Improving a helical minibinder against a plant NYN domain

The target was an NYN domain-containing protein from the Pentapetalae, a large group of flowering plants. The sequence used may be just one domain of that protein.

Target sequence: MAHPATSSSGLSSESSEQIEKPKESRNMKGTLSLSPQVPDATQGPVAIFWDIENCPVPSNVHPEDVAGNIRMALRVHPVIKGLVTMFSAYGDFNAFPRRLREGCQRTGVKLIDVPNGRKDAADKAILVDMLVFALDNPQPSSIMLISGDVDFSPALHILGQRGYNAILVIPARVSVSSALCNAGSFVWDWPSVA

The starting design was an 82-residue helical minibinder: MKTEEQRKENAEFLREILYAQFNFAIGDPKSYSLQKKMAKLYLKRNGASSIEELNEDKLFPLLTILHDSDDDLEEIIKEYEQ

In silico complex, binder last:
């Protein structure tokens, strides 16, 4: 295979020779940083829905760092550019340590207490809030769902068909089905972003 | 304030979610049998013969009920049948 074009395009484009282009020449290097993108408030908002019982804070992570880690992962995302306007964590908070609850509250994570303690109760609350968000915020809004529950797959597919970006964040467990993973527009591993 | 067109679009969105979530596990013939029973009772109580007759305000509560666990849904069904 001979693809001389590839090598040719590798020639130095360092046109940053000194130049006399004083006018501005703003070099791309300054405007295009390699990764982080500035949030774009003209894009629809981003809402984050965290099933904290299915995706608990990893043992090597302090609860107060979770929200910042997730927001930073979004800032480097190549497609999602809106501002995070909702960040909710769902669980039976009588069963969680005070340090976890306070770490979330101090970092802008809204705590939604689901006293039943059952996974199904949190799943219902998440679905309700996610659909309220979608009904109140037309595309191109974005949803991040932090859960491995396959029951969300149909909703994520329909949100994607209607132009919402769906970021699925899944636990490292073997039980996460391919149907759920295929429903997300983007799929991340919870330990990698928490 | 939502417009009437937005309310219709929202109702269509909720119906798509209901259909897709309700019919997700097609390989098991017993899948969603409680949800199907609950939906029929809910439609009857609201004077509707299909989910297409429900507006956004009636579709959203149905969707939330159908996501209850099987045990909780059986209790709700018993209450609707009394």
């Amino acid at each position: 295979m001979a693809h001389p074009a590839t090598s040719s395009s590798g020639l130095s484009s360092e046109s940053s020779e000194q130049i006399e282009k004083p006018k501005e020449s703003r070099n791309m290097k300054g405007t295009l940083s390699l990764s982080p993108q500035v949030p774009d408030a003209t894009q629809g908002p981003v809402a984050i829905f965290w099933d904290i019982e299915n995706c608990p804070v990893p043992s090597n992570v302090h609860p107060e760092d979770v929200a910042g880690n997730i927001r930073m992962a979004l800032r480097v995302h190549p497609v999602i550019k809106g501002l995070v306007t909702m960040f909710s964590a769902y669980g039976d908070f009588n069963a969680f340590p005070r340090r976890l609850r306070e770490g979330c509250q101090r970092t802008g994570v809204k705590l939604i207490d689901v006293p039943n303690g059952r996974k199904d109760a949190a799943d219902k609350a998440i679905l309700v809030d996610m659909l309220v968000f979608a009904l109140d915020n037309p595309q191109p809004s974005s949803i991040m769902l932090i859960s491995g529950d396959v029951d969300f797959s149909p909703a994520l597919h329909i949100l994607g068909q209607r132009g919402y970006n769906a970021i699925l964040v899944i636990p490292a467990r073997v039980s996460v089905s391919s149907a759920l993973c295929n429903a997300g527009s983007f799929v991340w591993d919870w330990p990698s972003v928490a | 304030m939502k417009t009437e067109e937005q309310r219709k679009e929202n109702a269509e969105f909720l119906r798509e979610i209901l259909y897709a979530q309700f019919n997700f596990a097609i390989g098991d013939p017993k899948s969603y049998s409680l949800q199907k029973k609950m939906a029929k009772l809910y439609l009857k109580r609201n004077g509707a013969s299909s989910i297409e007759e429900l507006n956004e305000d009636k579709l959203f509560p149905l969707l939330t009920i159908l996501h209850d666990s099987d045990d909780d849904l059986e209790e709700i069904i018993k209450e609707y049948e009394q």

The site lay mostly on the target's helices. One stretch ran from Lys124 through Val128, Leu131 and Val132 to Leu135, and another from Pro154 through Ile158 to Arg162. The binder faced this surface with helices 1 and 3. All structures and outcomes below are a model's predictions, plausible but not verified by experiment. Each variant was made from the running best and compared with it.

The first variant carried D70N, in binder helix 4, and was a far better predicted binder than the start. Neither Asp70 nor Asn70 made a lasting contact with the target. Nearby, binder His67 gained contacts with target Asp123 and Asp151, and binder Asp68 came close to target Asp120, while binder Leu63 left target Leu131. Shedding a negative charge may have eased the approach to these acidic residues, though the contacts did not establish this. D70N became the running best.

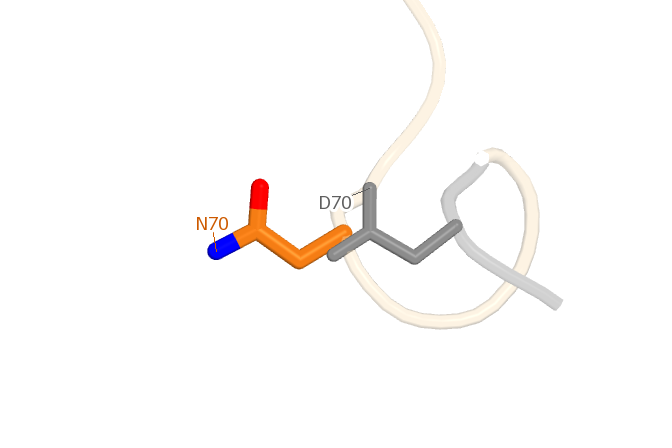
D70N, with no target residue near enough to draw; in the close-ups the old side chain is gray, the new one orange and target residues blue. Only one of the repeated predictions is pictured each time, with dashes for its possible hydrogen bonds; the description keeps to bonds found in a majority of the models.

E56H, in helix 3, was predicted to weaken binding sharply. Glu56 had only grazed target Leu135, yet with histidine there the model could not place the binder reliably. So light a contact did not explain the loss.

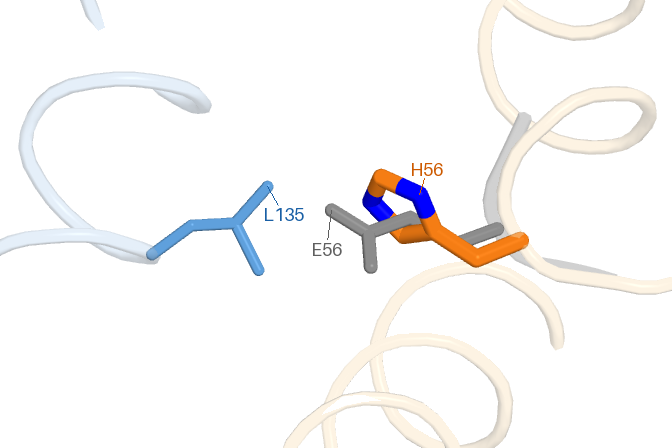
E56H beside target Leu135.

With E16Y, in helix 1, the binder was much less likely to bind, by the model. Glu16 had rested against target Ile158 and formed a salt bridge with target Arg162, and the variant had no dependable docking position. Tyrosine is bulkier and uncharged, so the loss of the charge pair was a plausible cause.

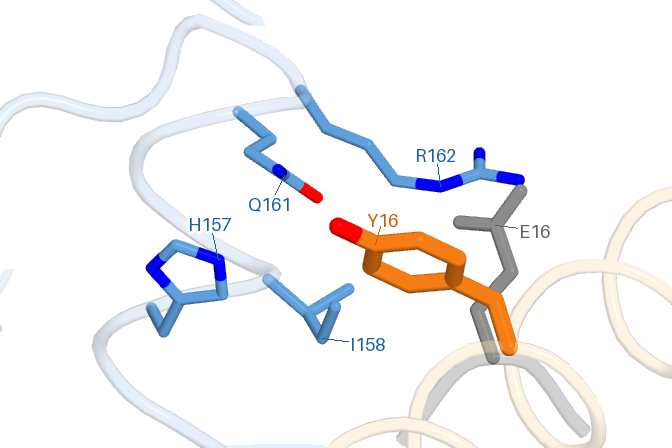
E16Y, laid onto the earlier design's pose, with target His157, Ile158, Gln161 and Arg162.

F13L, also in helix 1, gave a poorer predicted binder. Phe13 had bridged both stretches of the site, touching target Leu131, Ala134, Leu135, Ile158, Leu159 and Arg162. Leu13 reached only Leu159 and Arg162. Binder Asn10 gained a hydrogen bond to the backbone of target Leu135, but binder Ala20, Phe24 and His67 also lost contacts. Leucine was probably too small to fill the space the ring had occupied.

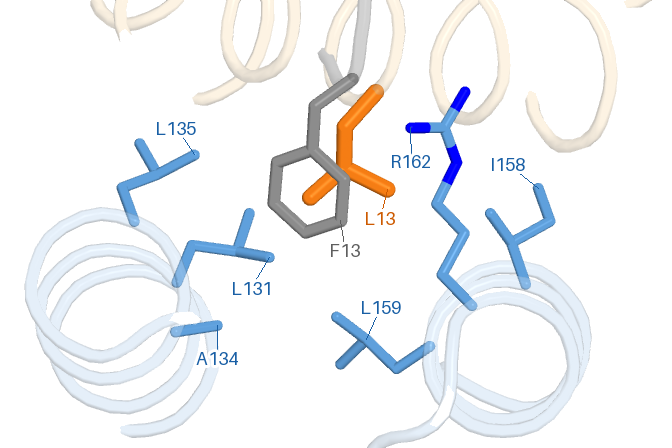
F13L among target Leu131, Ala134, Leu135, Ile158, Leu159 and Arg162.

The mutation N10P was predicted to be very harmful. Asn10 had lain against target Leu135, and with proline the binder's placement became uncertain. Proline lacks the backbone hydrogen that a helix needs, so it may have distorted helix 1 just where it met the target.

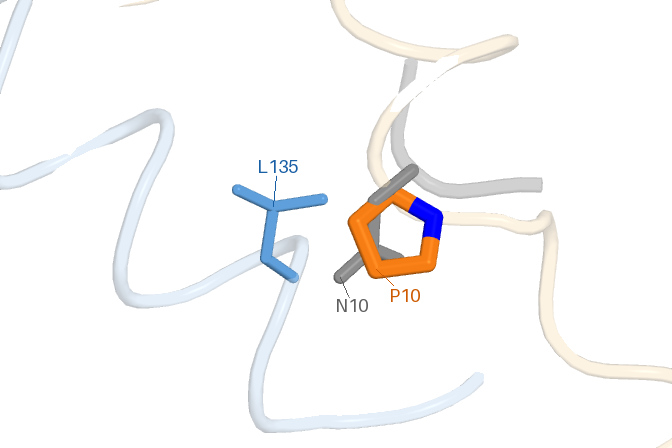
N10P next to target Leu135.

F24W, farther along helix 1, made a much poorer predicted binder. Phe24 had sat against target Val150 and Pro154, but the model found no convincing complex with Trp24. The larger double ring may not have fitted this surface.

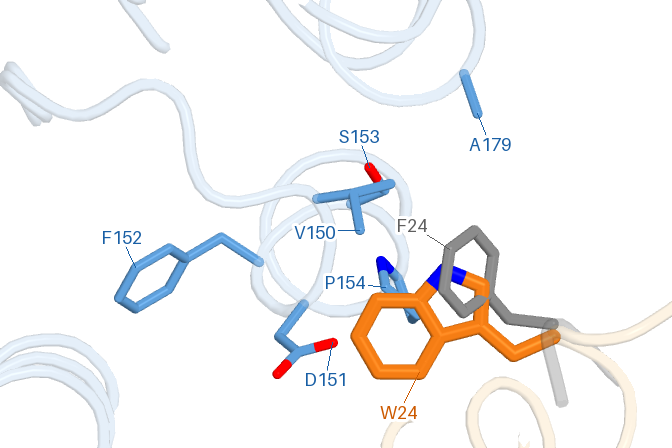
F24W with target Val150, Asp151, Phe152, Ser153, Pro154 and Ala179.

S31K, in helix 2, was predicted to strengthen binding greatly. Ser31 had made no consistent contact, whereas Lys31 formed a salt bridge with target Asp151. Binder His67 also gained a hydrogen bond to target Asp149, and binder Phe24 traded target Val150 for His157. A long, positive side chain apparently reached an acidic partner that serine could not. The running best now held D70N/S31K.

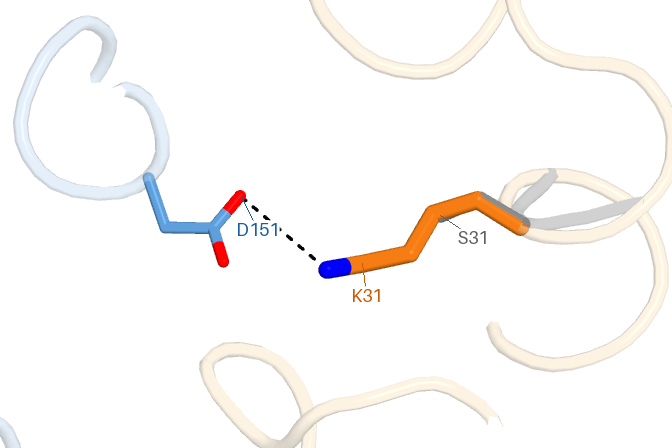
S31K and target Asp151, with the old binder laid onto the new pose.

Next came A20R, in helix 1, and the model judged it far less likely to bind. Ala20 had nestled against target Pro154 and Ile158, and the arginine variant could not be docked with any certainty. That close fit probably left no room for a long side chain.

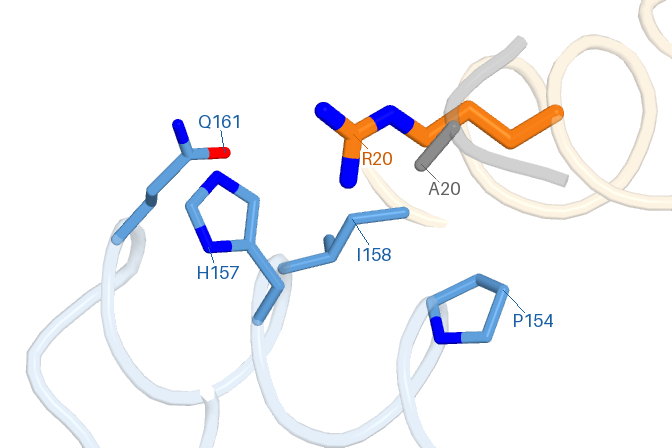
A20R facing target Pro154, His157, Ile158 and Gln161.

F60I, in helix 3, was predicted to be harmless but no help. Phe60 had covered target Leu131, Val132 and Leu135, while Ile60 touched Val128 instead. Binder Ile17 lost target Leu131, and binder Phe24 lost target His157. Despite the thinner packing, a smaller hydrophobic residue seemed adequate here. The running best kept Phe60.

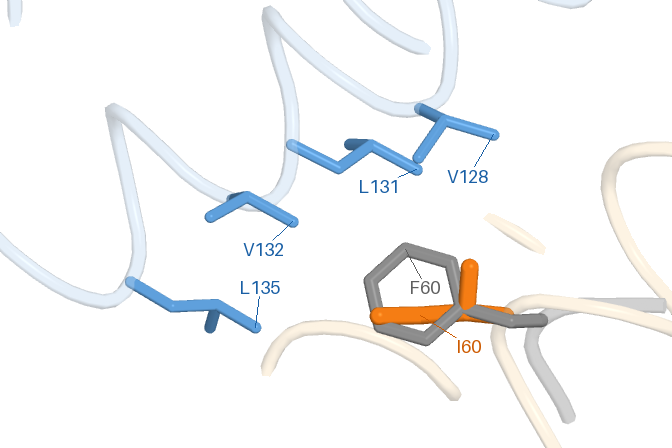
F60I with target Val128, Leu131, Val132 and Leu135.

A20L was predicted to weaken binding substantially. Leu20 kept alanine's contacts with target Pro154 and Ile158 and added His157, but the binder shifted. Binder Phe24 left target Ser153 and Pro154, and binder Phe13 exchanged target Ala134 for Leu131. New contacts, including a salt bridge from binder Lys2 to target Asp136, did not compensate. Together with A20R, this suggested that size was the problem at position 20, whether or not the side chain was charged.

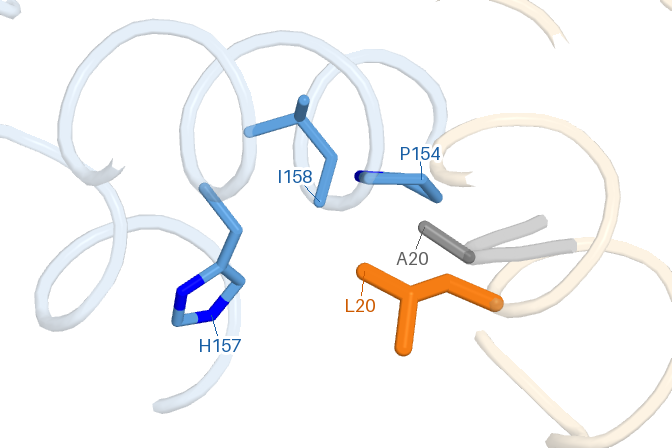
A20L against target Pro154, His157 and Ile158.

L14V, in helix 1, left the design far less likely to bind, by the model. Leu14 had touched target Leu131 and Leu135, and with valine no trustworthy arrangement emerged. Valine is shorter and branches next to the backbone, so it may have both fallen short of these leucines and suited the helix less well.

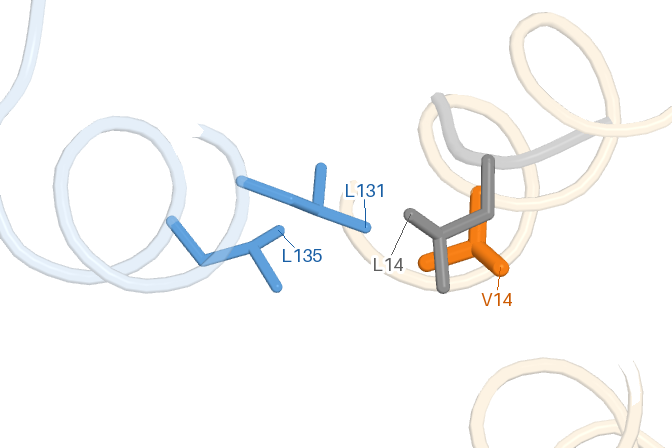
L14V near target Leu131 and Leu135.

For F13Y, the prediction was a large loss of binding. Tyr13 touched the same target residues that Phe13 did in the running best: Ala134, Leu135, Ile158, Leu159 and Arg162. Elsewhere, binder Phe24 lost target His157 and binder Thr64 lost target Lys124. The contacts explained little, but burying a hydroxyl in a largely hydrophobic pocket could have been costly. Alongside F13L, this pointed to a need for both bulk and a nonpolar tip.

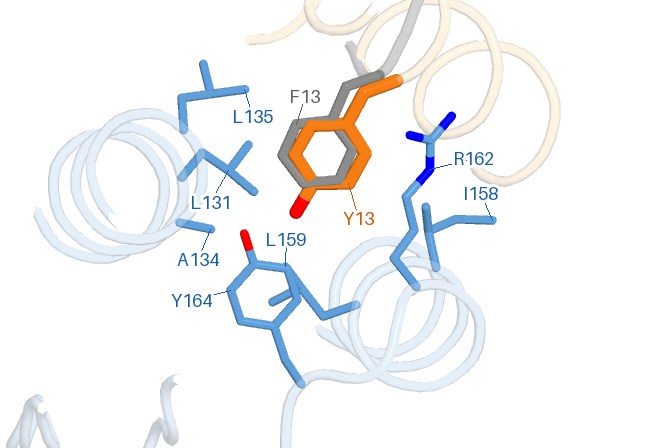
F13Y among target Leu131, Ala134, Leu135, Ile158, Leu159, Arg162 and Tyr164.

Y19L, in helix 1, was a much poorer predicted binder. Neither residue held a regular contact with the target. However, binder Phe60 lost target Val132 and Leu135, and binder Phe24 moved from target His157 to Val150. Binder Phe13 gained target Leu131, and binder Tyr32 gained a hydrogen bond to target Asp151. The effect was presumably indirect, perhaps through the packing of the binder's own helices.

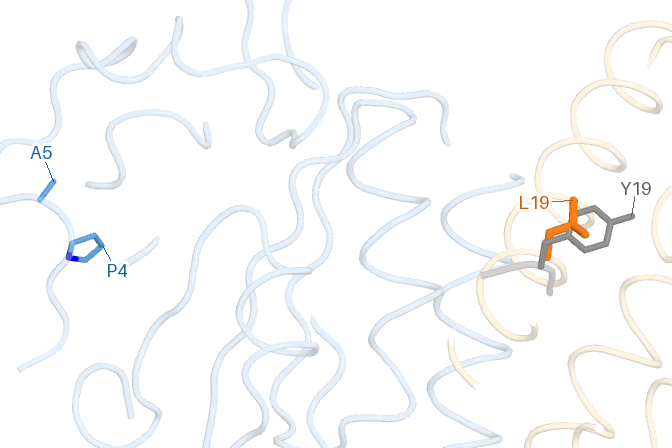
Y19L with target Pro4 and Ala5.

D72E, in helix 4, was predicted to be strongly harmful. Asp72 had sat near the like charge of target Asp120, whereas Glu72 just brushed target Arg118, and the binder settled differently. Binder His67 lost its hydrogen bond to target Asp149 and its contact with Phe152, while Phe24 and Tyr32 changed partners as they had with Y19L. The longer side chain kept the same charge and may have unsettled the contacts around His67.

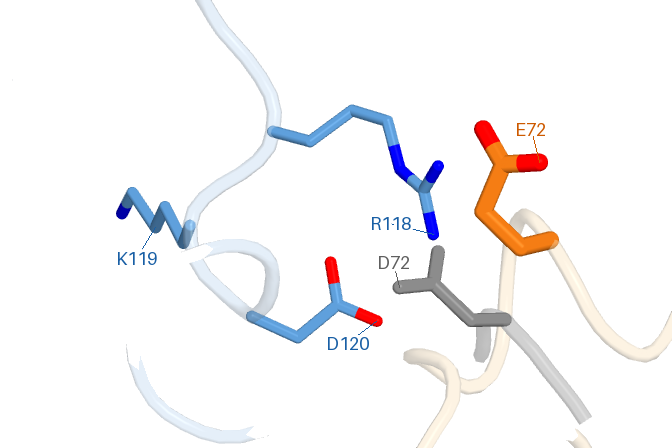
D72E near target Arg118, Lys119 and Asp120.

Q21Y, in helix 1, was predicted to be helpful. Gln21 had leaned on target Pro154. Tyr21 retained that contact and added a hydrogen bond to the backbone of target Asp151, with no other contacts changing. Aromatic rings sit well against proline, and here the hydroxyl seems to have found a polar partner. The running best became D70N/S31K/Q21Y.

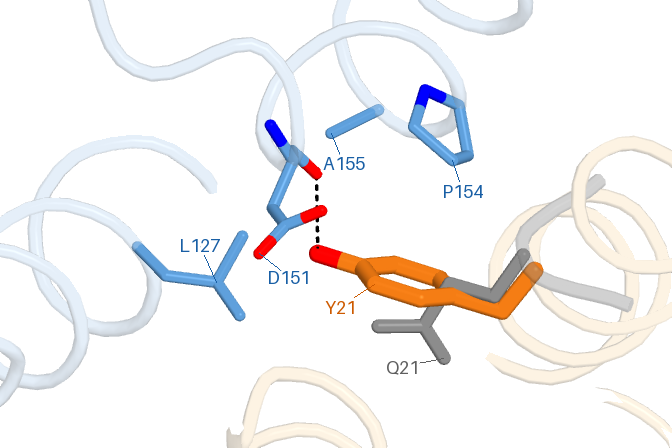
Q21Y with target Leu127, Asp151, Pro154 and Ala155.

E12Q, in helix 1, made no real difference to predicted binding. Glu12 and Gln12 both only skimmed target Arg162, so the charge at this peripheral position appeared to matter little. The mutation was not carried forward.

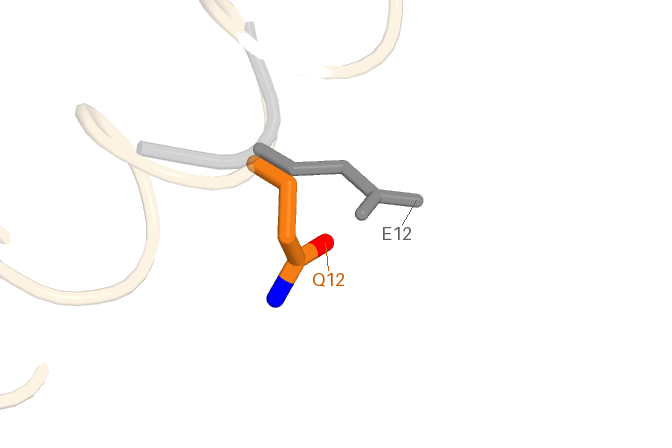
E12Q, with no target residue close enough to be drawn.

F60Y was predicted to weaken binding severely. In the running best, Phe60 lay across target Val128, Leu131, Val132 and Leu135, but with tyrosine the model no longer settled on a reliable complex. Since isoleucine had been tolerated, the likely trouble was the added hydroxyl, which this hydrophobic patch may have been unable to accommodate.

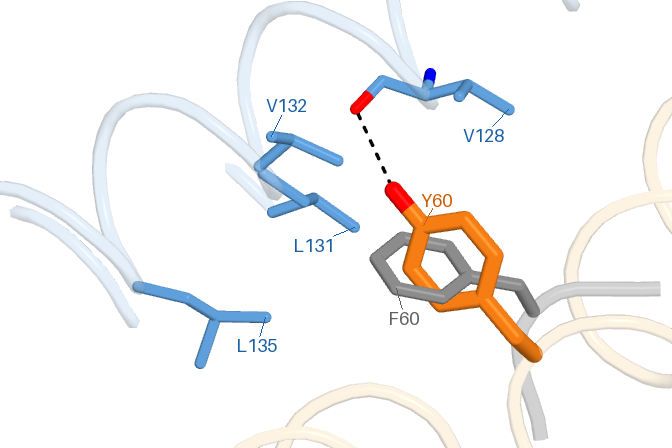
F60Y over target Val128, Leu131, Val132 and Leu135.

The best design overall combined D70N/S31K/Q21Y. It was a far better predicted binder than the start, and the model was confident of its interface.

Final sequence: MKTEEQRKENAEFLREILYAYFNFAIGDPKKYSLQKKMAKLYLKRNGASSIEELNEDKLFPLLTILHDSNDDLEEIIKEYEQ

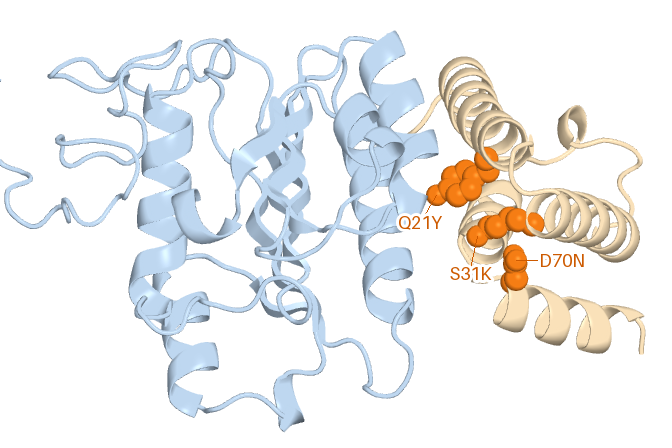
The final complex, with the target in pale blue, the binder in pale orange and the side chains changed from the start as orange spheres.

Against this target, the predictions favored a closely fitted hydrophobic center. Binder Phe13, Leu14, Ile17 and Phe60 covered the surface around target Leu131, Leu135 and Ile158. Position 13 did best with phenylalanine and position 14 with leucine, while position 60 accepted phenylalanine or isoleucine. Around target Pro154, the model preferred a small alanine at 20, phenylalanine at 24 and a tyrosine at 21 able to hydrogen-bond to the target's backbone.

At the rim, the predictions favored matching charges: binder Glu16 with target Arg162, and binder Lys31 with target Asp151. Binder His67 bonded to target Asp149, and binder Asp68 and Asp72 paired with target Lys124 and Arg118, while position 70 did better as neutral asparagine. The changes to avoid, by the model, were a hydroxyl on the ring at 13 or 60, smaller side chains at 13 or 14, extra bulk at 20 or 24, tyrosine at 16 and proline at 10. Binder Tyr19, Glu56 and Asp72 also deserved caution, since replacing each was predicted to be very harmful despite its having little direct contact with the target when tested.